Designing a minibinder against a DUF2911 domain-containing protein

The site on this DUF2911 domain-containing protein is a stretch of β-strands and loops where polar and acidic side chains surround a few aromatic and proline rings. A binder has to cover those rings while replacing the hydrogen bonds that nearby groups would otherwise make with water.

Target sequence: MKKVLFGLGLALLVYGGYTAYEFYNSLGLSPRGQATYQTQNITIDLDYGRPYKRGRKVFGGLVPYGEYWRTGANEATEIEFSRDVVFGGKPVKKGRYRLYTIPESARWTIVLNSELAQWGKFEPNYDLDVLRVEVPVLNPKEEVEQLTIEFQPDENGTQLLFKWNRTLTRVPIKWENPPISSLK

Starting binder, 94 residues: DDEEEEIELEIKIKNKVVTKLVTVKPGKKFKVKVKIPKDIPKGPHAVKAKYGDKTVTVAVYIADDEDDLDLYYNPDYINAIKGSTIEIEFLYSN

This is the structural model for those sequences.
Amino acid sequence: MKKVLFGLGLALLVYGGYTAYEFYNSLGLSPRGQATYQTQNITIDLDYGRPYKRGRKVFGGLVPYGEYWRTGANEATEIEFSRDVVFGGKPVKKGRYRLYTIPESARWTIVLNSELAQWGKFEPNYDLDVLRVEVPVLNPKEEVEQLTIEFQPDENGTQLLFKWNRTLTRVPIKWENPPISSLK
Amino acid sequence: DDEEEEIELEIKIKNKVVTKLVTVKPGKKFKVKVKIPKDIPKGPHAVKAKYGDKTVTVAVYIADDEDDLDLYYNPDYINAIKGSTIEIEFLYSN
């Protein structure tokens, strides 16, 4: 009897989980993603919602040009730096920030804002913007079905890449390494 | 004792993708061995570890040989020679 009740209990949990997943999907919720960049001297963490395009026109459609975009789905996109960085050529103190964008067809404005813990559909308090940078748009041939934000190291630090459909943009991030004598 | 879990970790470097089964504990570090391809260009590269919707990018510097490594050592990166195996430490968090 206990094994039968356990089996029924497990089946109900799986069914309940599946039903809850379907219900959240019908509300337009997306999986939460995380991208981490790691070296011996810095960690950069980014948390964001990861919507699928699902046959929709993304930029210029689902995401209008010239308007605030949470740069993800559901909760706001947030980025955390373990030390001071230069983000898109502008200095940023270590800490956690809300990240939002204003996409245009040829350029994006990328913004860091000090207001945290907000549902992303609500615009931030713009008085708390810390910096704004403009970056060019590239249009690679390969389509990206699910919004992907990731890091790519280069000679000077890392690029932060934003990829969805055939839209790609990049923000350079760099920091000062400790002096070589501190590496003994 | 039931905090241990087994995860399927996807490791990518350049065009090579390898899936590894690793035992991890939330909040604890774990190590993964990564084989560096011999046909990879020297210079900075990413080793990307994926688990579900989480991605960790680790900066590595690839050298042609020991002489090249001595000349172009980068203390910020994990430095490796083409074709060698390196060990990367990750933190598993929920």
């Amino acid at each position: 009897m206990k094994k039968v009740l356990f089996g029924l209990g497990l089946a109900l949990l799986v069914y309940g989980g599946y039903t809850a997943y379907e219900f959240y999907n019908s509300l337009g919720l997306s999986p939460r993603g995380q991208a981490t960049y790691q070296t011996q001297n810095i960690t950069i963490d980014l948390d964001y919602g990861r919507p699928y395009k699902r046959g929709r026109k993304v930029f210029g459609g689902l995401v209008p040009y010239g308007e605030y975009w949470r740069t993800g789905a559901n909760e706001a996109t947030e980025i955390e730096f373990s030390r001071d960085v230069v983000f898109g050529g502008k200095p940023v103190k270590k800490g956690r920030y809300r990240l939002y964008t204003i996409p245009e067809s040829a350029r994006w404005t990328i913004v860091l804002n000090s207001e945290l813990a907000q549902w992303g559909k609500f615009e931030p308090n713009y008085d708390l913007d810390v910096l704004r940078v403009e970056v060019p748009v590239l249009n690679p041939k390969e389509e990206v079905e699910q919004l992907t934000i990731e890091f790519q190291p280069d000679e000077n630090g890392t690029q932060l890449l934003f990829k969805w459909n055939r839209t790609l943009t990049r923000v350079p991030i760099k920091w000062e390494n400790p002096p070589i004598s501190s590496l003994k | 004792d039931d905090e241990e879990e087994e995860i399927e970790l996807e490791i990518k470097i350049k065009n090579k993708v390898v899936t590894k089964l690793v035992t991890v504990k939330p909040g604890k570090k774990f190590k993964v061995k990564v084989k560096i391809p011999k046909d990879i260009p020297k210079g900075p590269h990413a080793v990307k570890a994926k688990y579900g919707d989480k991605t960790v990018t680790v900066a590595v510097y690839i050298a042609d040989d020991e002489d090249d490594l001595d000349l172009y050592y980068n203390p910020d990166y994990i430095n490796a020679i083409k074709g060698s195996t390196i060990e990367i430490e990750f933190l598993y968090s929920n």

All structures here are computed, and each change in binding reflects how a structure prediction model scores the interface, with nothing measured.

In the starting design, binder strand 5 pairs with the target backbone from Gln34 to Gln38, strand 4 lies against target residues Glu150 to Glu155, and a binder loop meets target Thr39 to Asn41. Each mutant is built from and compared with the baseline, the best design so far.

The first mutant combines P44K and A59N. Binder Pro44 rests against target Asp154 and Glu155, while Ala59 touches target Tyr37 and Pro153 and shares a backbone hydrogen bond with Gln38. Predicted affinity decreases sharply. The model finds no reliable placement for the binder, so there are no new contacts to read. Losing the rigid proline or crowding the alanine's site could each be responsible.

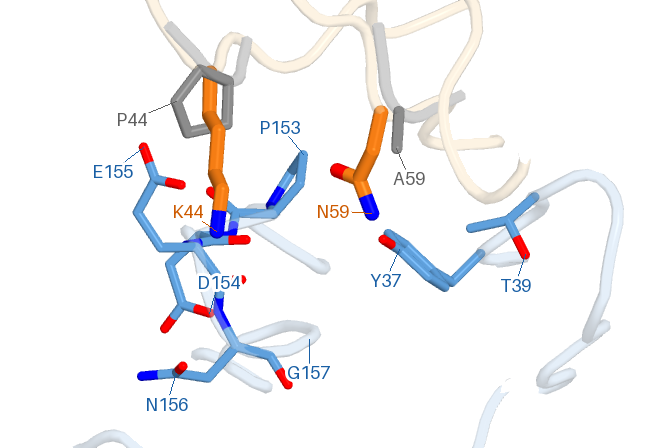
P44K and A59N overlaid on the baseline pose near target Tyr37, Pro153, Asp154 and Glu155, with old side chains gray, new ones orange and target residues blue. Only one of the repeated predictions is pictured each time, with dashes for its possible hydrogen bonds; the text goes by what most predictions agree on, which may be fewer bonds.

A59K changes the same alanine, together with P75A in the binder loop, where Pro75 touches target Leu183 and hydrogen-bonds through its backbone to Gln40. This mutant is predicted to bind far worse, and its pose is uncertain. A long, charged lysine plausibly fits poorly against target Tyr37 and Pro153, though the loop edit may contribute.

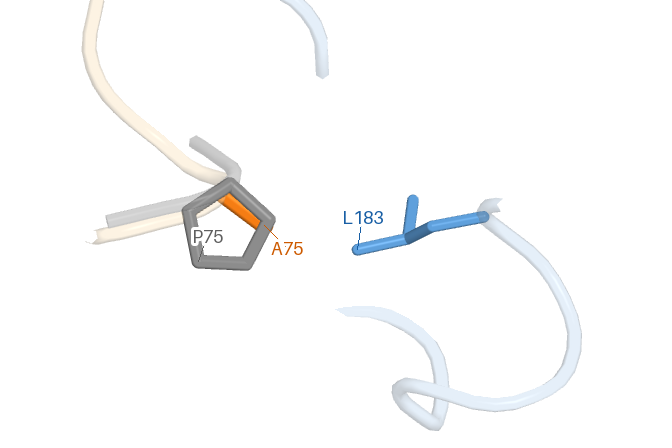
P75A overlaid on the baseline pose beside target Leu183.

A46K and K54E alter both interface strands of the binder. Ala46 sits on target Pro153, and Lys54 lies against target Gln34. The modelled interaction gets much weaker, with no dependable arrangement of the chains. Either a charge forced against the proline ring or the charge reversal on strand 5 might explain this.

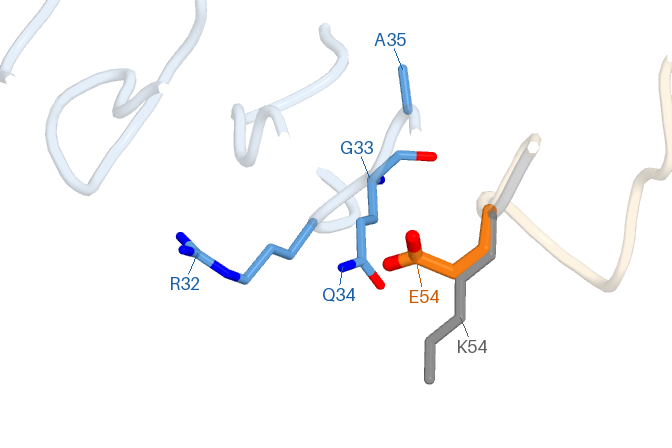
K54E overlaid on the baseline pose near target Arg32 to Ala35.

K54E is next paired with A59D, replacing the lysine beside target Gln34 and the alanine against target Tyr37 and Pro153. The result is far inferior by the score and cannot be placed with confidence. Burying a carboxylate against rings is likely costly, but K54E has not been tested alone, so the blame cannot be divided.

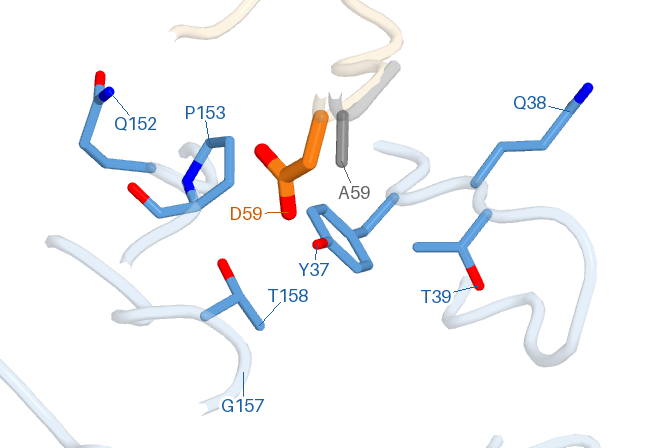
A59D overlaid on the baseline pose among target Tyr37, Gln38, Thr39 and Pro153.

Y77F removes the hydroxyl of binder Tyr77, whose side chain hydrogen-bonds to the backbone of target Asp154. Predicted affinity is essentially unchanged, and the edit is not kept. Phe77 loses that bond but retains a backbone hydrogen bond to target Gln40, and binder Asp76 gains contact with target Trp175. The hydroxyl appears dispensable.

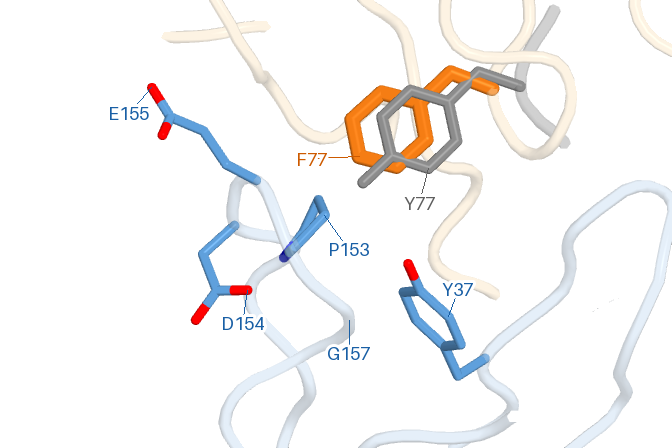
Y77F near target Tyr37, Pro153 and Asp154.

H45L and D76L introduce leucines. Binder His45 only grazes target Pro153, whereas Asp76 hydrogen-bonds to target Thr39, Gln40 and Asn41 and touches Asn177. The mutant scores about level with the baseline, which stays. Leu45 makes no lasting contact, and Leu76 settles against target Asn156 and Trp175. New packing may compensate for the lost polar bonds.

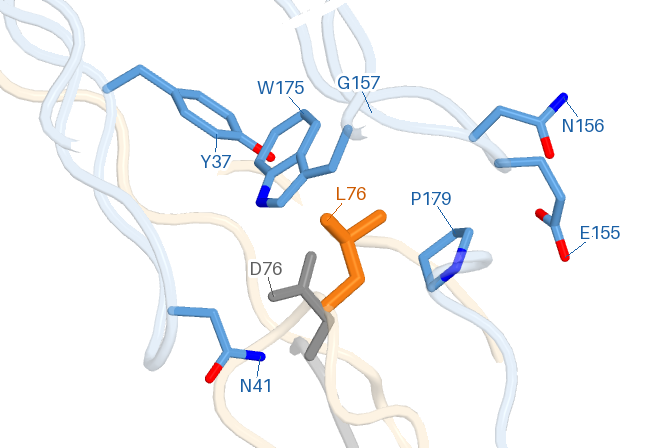
D76L with target Asn41, Asn156 and Trp175.

Y77A removes the whole ring of binder Tyr77, including the group that reaches the target Asp154 backbone. The modelled interaction is about as strong as before. Ala77 keeps the backbone bond to target Gln40, and binder Asp76 adds a hydrogen bond and packing with target Trp175. The ring seems to contribute little that cannot be replaced, although the baseline retains it.

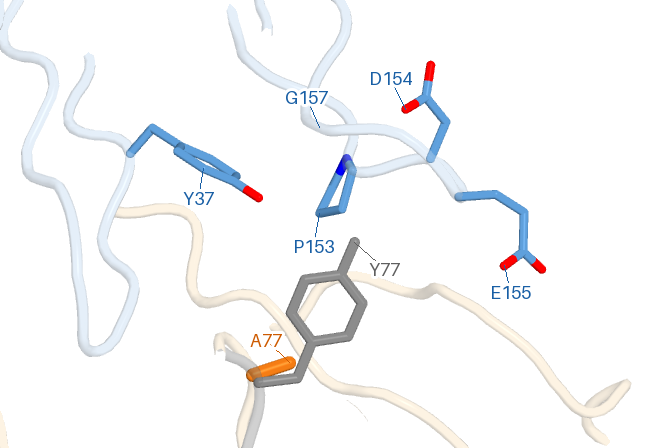
Y77A near target Tyr37, Pro153 and Asp154.

A46Y and K54H place rings where the binder touches target Pro153 and Gln34, respectively. Predicted affinity decreases. Tyr46 still meets Pro153 and His54 adds a hydrogen bond to Gln34, but binder Pro44 leaves target Asp154 and Glu155, and binder Lys48 loses its bond to the target Phe151 backbone. The bulky tyrosine may push strand 4 away, though neither edit is isolated.

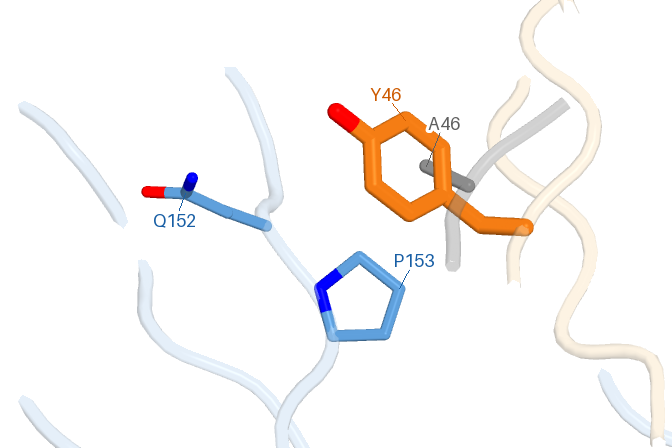
A46Y beside target Gln152 and Pro153.

K48Y comes with Y61W. Binder Lys48 forms a salt bridge with target Glu150 and a hydrogen bond to the Phe151 backbone, while binder Tyr61 has no consistent partner. The mutant is predicted to bind better and becomes the baseline. Tyr48 preserves the hydrogen bond and lies against Glu150 and Phe151, and Trp61 reaches target Glu155. Broader aromatic packing probably outweighs the lost salt bridge, but the credit belongs to the pair.

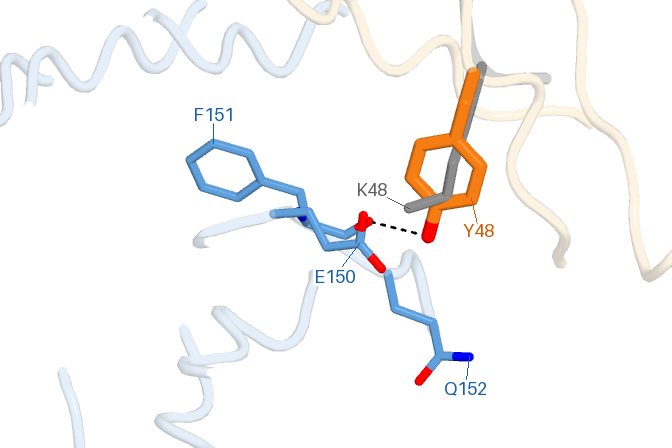
K48Y with target Glu150, Phe151 and Gln152.

T55V and A59L both fall on binder strand 5. Thr55 pairs through its backbone with target Gln34 and Thr36, and Ala59 faces target Tyr37 and Pro153. Predicted affinity falls steeply, and no trustworthy pose emerges. Leucine is nonpolar, so if position 59 is the cause, size would link this loss to those with asparagine, lysine and aspartate.

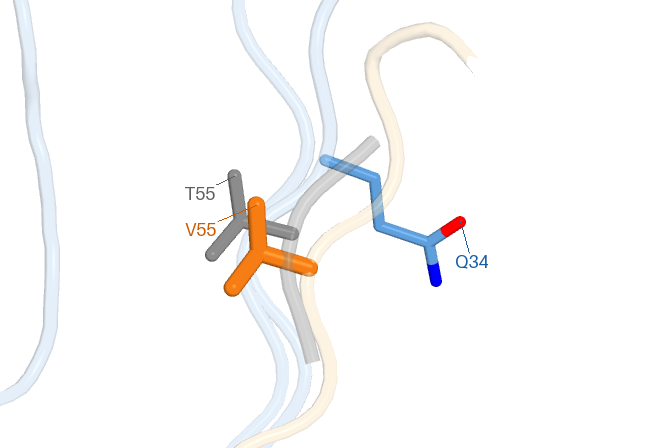
T55V beside target Gln34.

V56Q and Y77G replace a binder valine that now only brushes target Thr36 and the tyrosine bonded to the target Asp154 backbone. The score hardly moves, and neither edit is adopted. Gln56 remains marginal, Gly77 has no stable contact, and binder Trp61 and Asp76 let go of target Glu155 and Thr39, respectively. These peripheral contacts appear not to be essential.

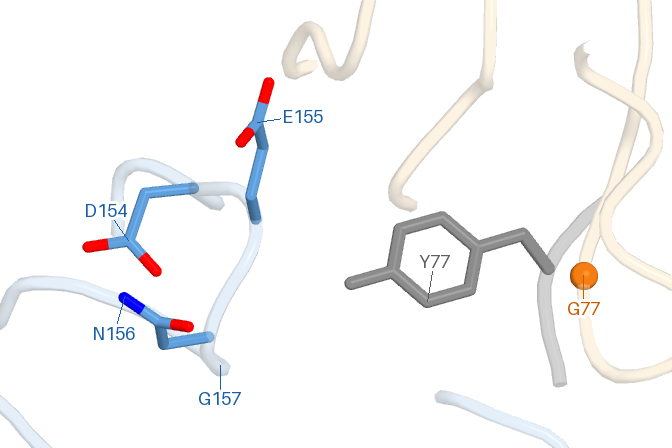
Y77G near target Asp154 to Gly157.

A46K is tried with D53E. Binder Ala46 touches target Pro153, while Asp53 forms a salt bridge with target Arg50, hydrogen-bonds to Gln146, touches Pro31 and pairs with the Gln34 backbone. The mutant is predicted to bind much worse, leaving its position unresolved. Both mutants carrying Lys46 fare badly, which casts suspicion on it, but the longer glutamate could also upset the polar network.

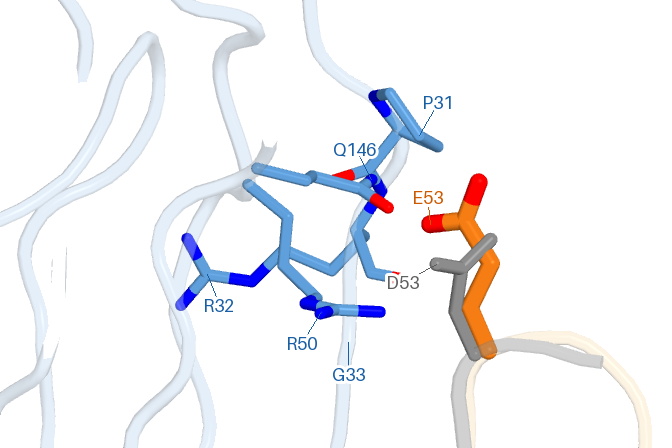
D53E overlaid on the baseline pose near target Pro31, Arg50 and Gln146.

T55V now appears alone, at the binder position paired with target Gln34 and Thr36. Predicted affinity holds steady, and the baseline keeps threonine. Valine has a similar branched shape and makes the same backbone bonds. This points to A59L as the likely cause of the earlier large loss, and to tight space around binder Ala59.

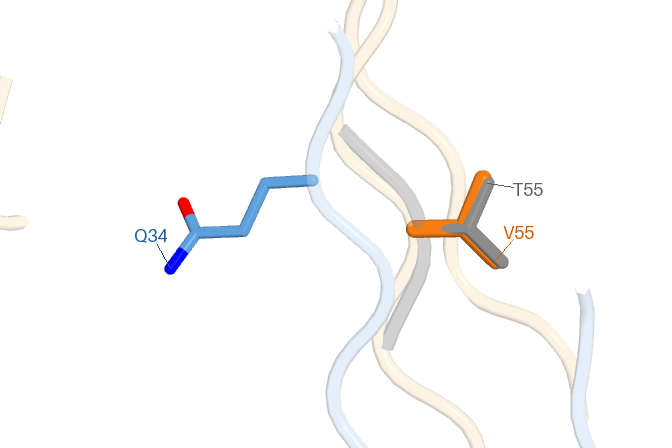
T55V next to target Gln34.

T55Y puts a larger side chain at that backbone-paired position, alongside N74S, where binder Asn74 lightly touches target Glu155 and Ile180. The modelled interaction gets weaker. Tyr55 maintains the strand pairing, Ser74 has no regular contact, and binder Tyr48 stops packing against target Phe151. The new ring may disturb the neighboring strand, although an effect of the serine cannot be excluded.

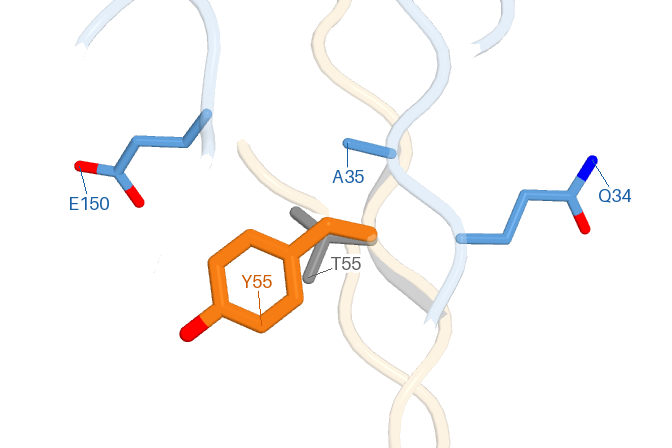
T55Y with target Gln34, Ala35 and Glu150.

Y77F returns on the current baseline, again removing the hydroxyl that bonds to the target Asp154 backbone. It is neither superior nor inferior by the score and is set aside. The binder shifts, and Phe77 rests on target Pro153, perhaps exchanging a polar contact for a nonpolar one of similar worth.

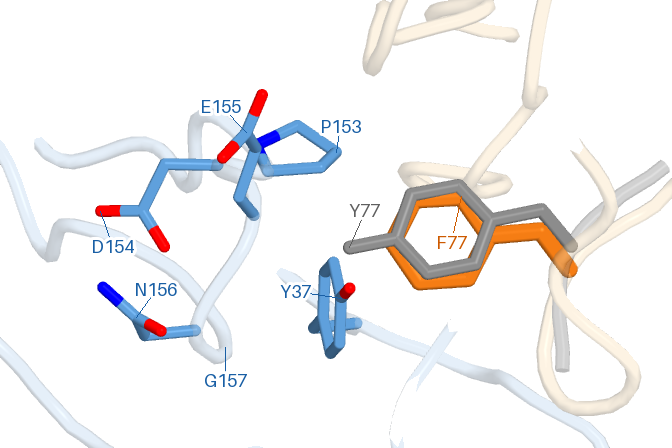
Y77F among target Tyr37, Pro153, Asp154 and Asn156.

H45Q replaces the binder histidine at the fringe of target Pro153. Predicted binding stays about the same, as does the baseline. Gln45 is equally peripheral, which probably explains the tolerance, even though binder Pro44 and Thr57 pick up contact with that proline.

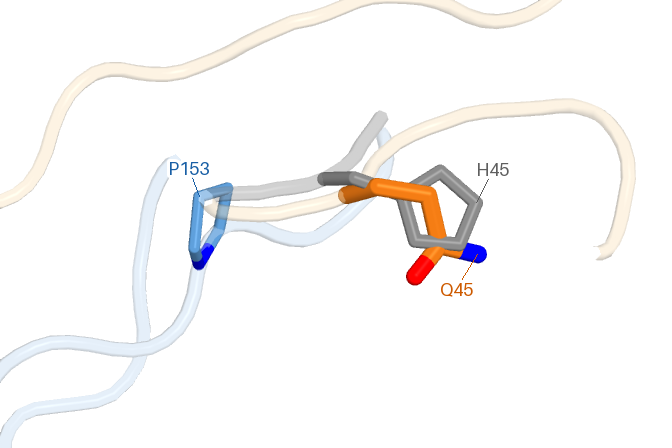
H45Q beside target Pro153.

L71E puts a charge in binder helix 1, where Leu71 has no persistent contact with the target. Predicted affinity increases, and the edit joins the baseline. Glu71 does not engage the target either, but binder Val56 and Val58 now lie against target Thr36 and Gln38, while binder Asp76 loses a bond to the target Gln40 backbone. The effect may be indirect, and the contacts do not establish its cause.

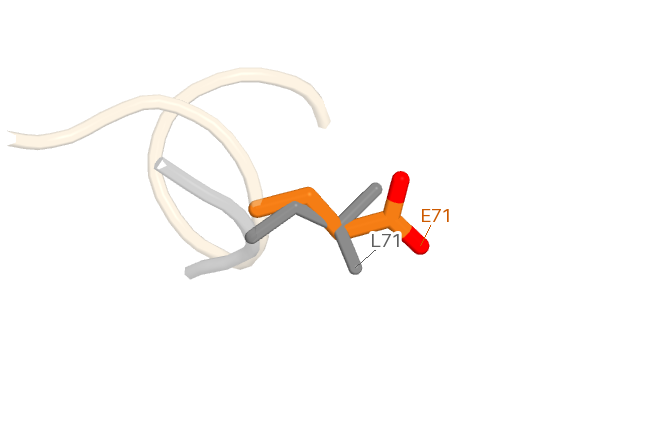
L71E, with no target residue close enough to be drawn.

K54L is combined with D76P. Binder Lys54 touches target Gln34, and Asp76 hydrogen-bonds along target Thr39 to Asn41. The modelled interaction becomes far weaker. Leu54 still meets Gln34, and Pro76 keeps a backbone bond with target Gln40 and touches Asn177, but the bonds to Thr39 and Asn41 are gone. Since leucine at binder position 76 is tolerated in an earlier mutant, proline's backbone constraint or the loss of Lys54 is a likelier cause than those missing bonds alone.

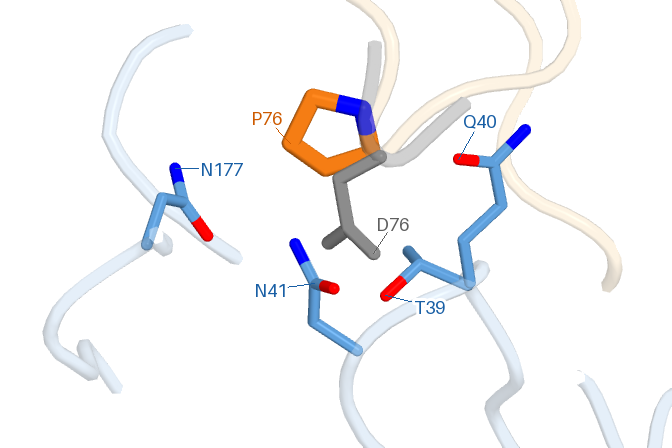
D76P near target Thr39, Gln40, Asn41 and Asn177, with the baseline binder overlaid on the mutant's pose.

The best design carries K48Y, Y61W and L71E. It is predicted to bind far better than the starting design, and its interface is modelled with confidence.

Final sequence: DDEEEEIELEIKIKNKVVTKLVTVKPGKKFKVKVKIPKDIPKGPHAVYAKYGDKTVTVAVWIADDEDDLDEYYNPDYINAIKGSTIEIEFLYSN

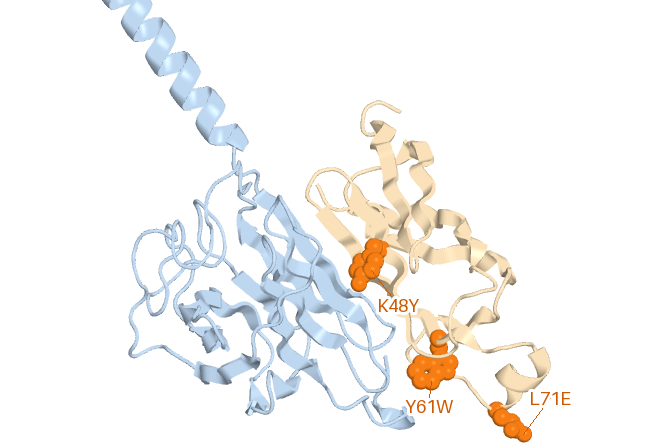
The final complex, with the target pale blue, the binder pale orange and side chains that differ from the start as orange spheres.

The predictions favor a binder whose strand 5 pairs with target Gln34 to Gln38 through the backbones of Thr55 and Thr57, with a compact, branched threonine or valine at position 55. Binder Asp53 holds one end against target Arg50 and Gln146, and Pro44 meets target Asp154 and Glu155, though neither is edited alone. Alanine is favored at binder positions 46 and 59, around target Pro153 and Tyr37. Every mutant that enlarges either is predicted to bind worse, always with a second edit present, and the case is strongest at 59.

Larger side chains are favored at binder positions 48 and 61, as a tyrosine and tryptophan pair reaching target Glu150, Phe151 and Glu155, and glutamate is preferred to leucine at the noncontacting binder position 71. Binder positions 45, 56 and 77 tolerate the substitutions tried. The predictions argue against bulk or charge at the two alanines and, less certainly, against a large ring at binder position 55, proline at 76 and replacing Lys54.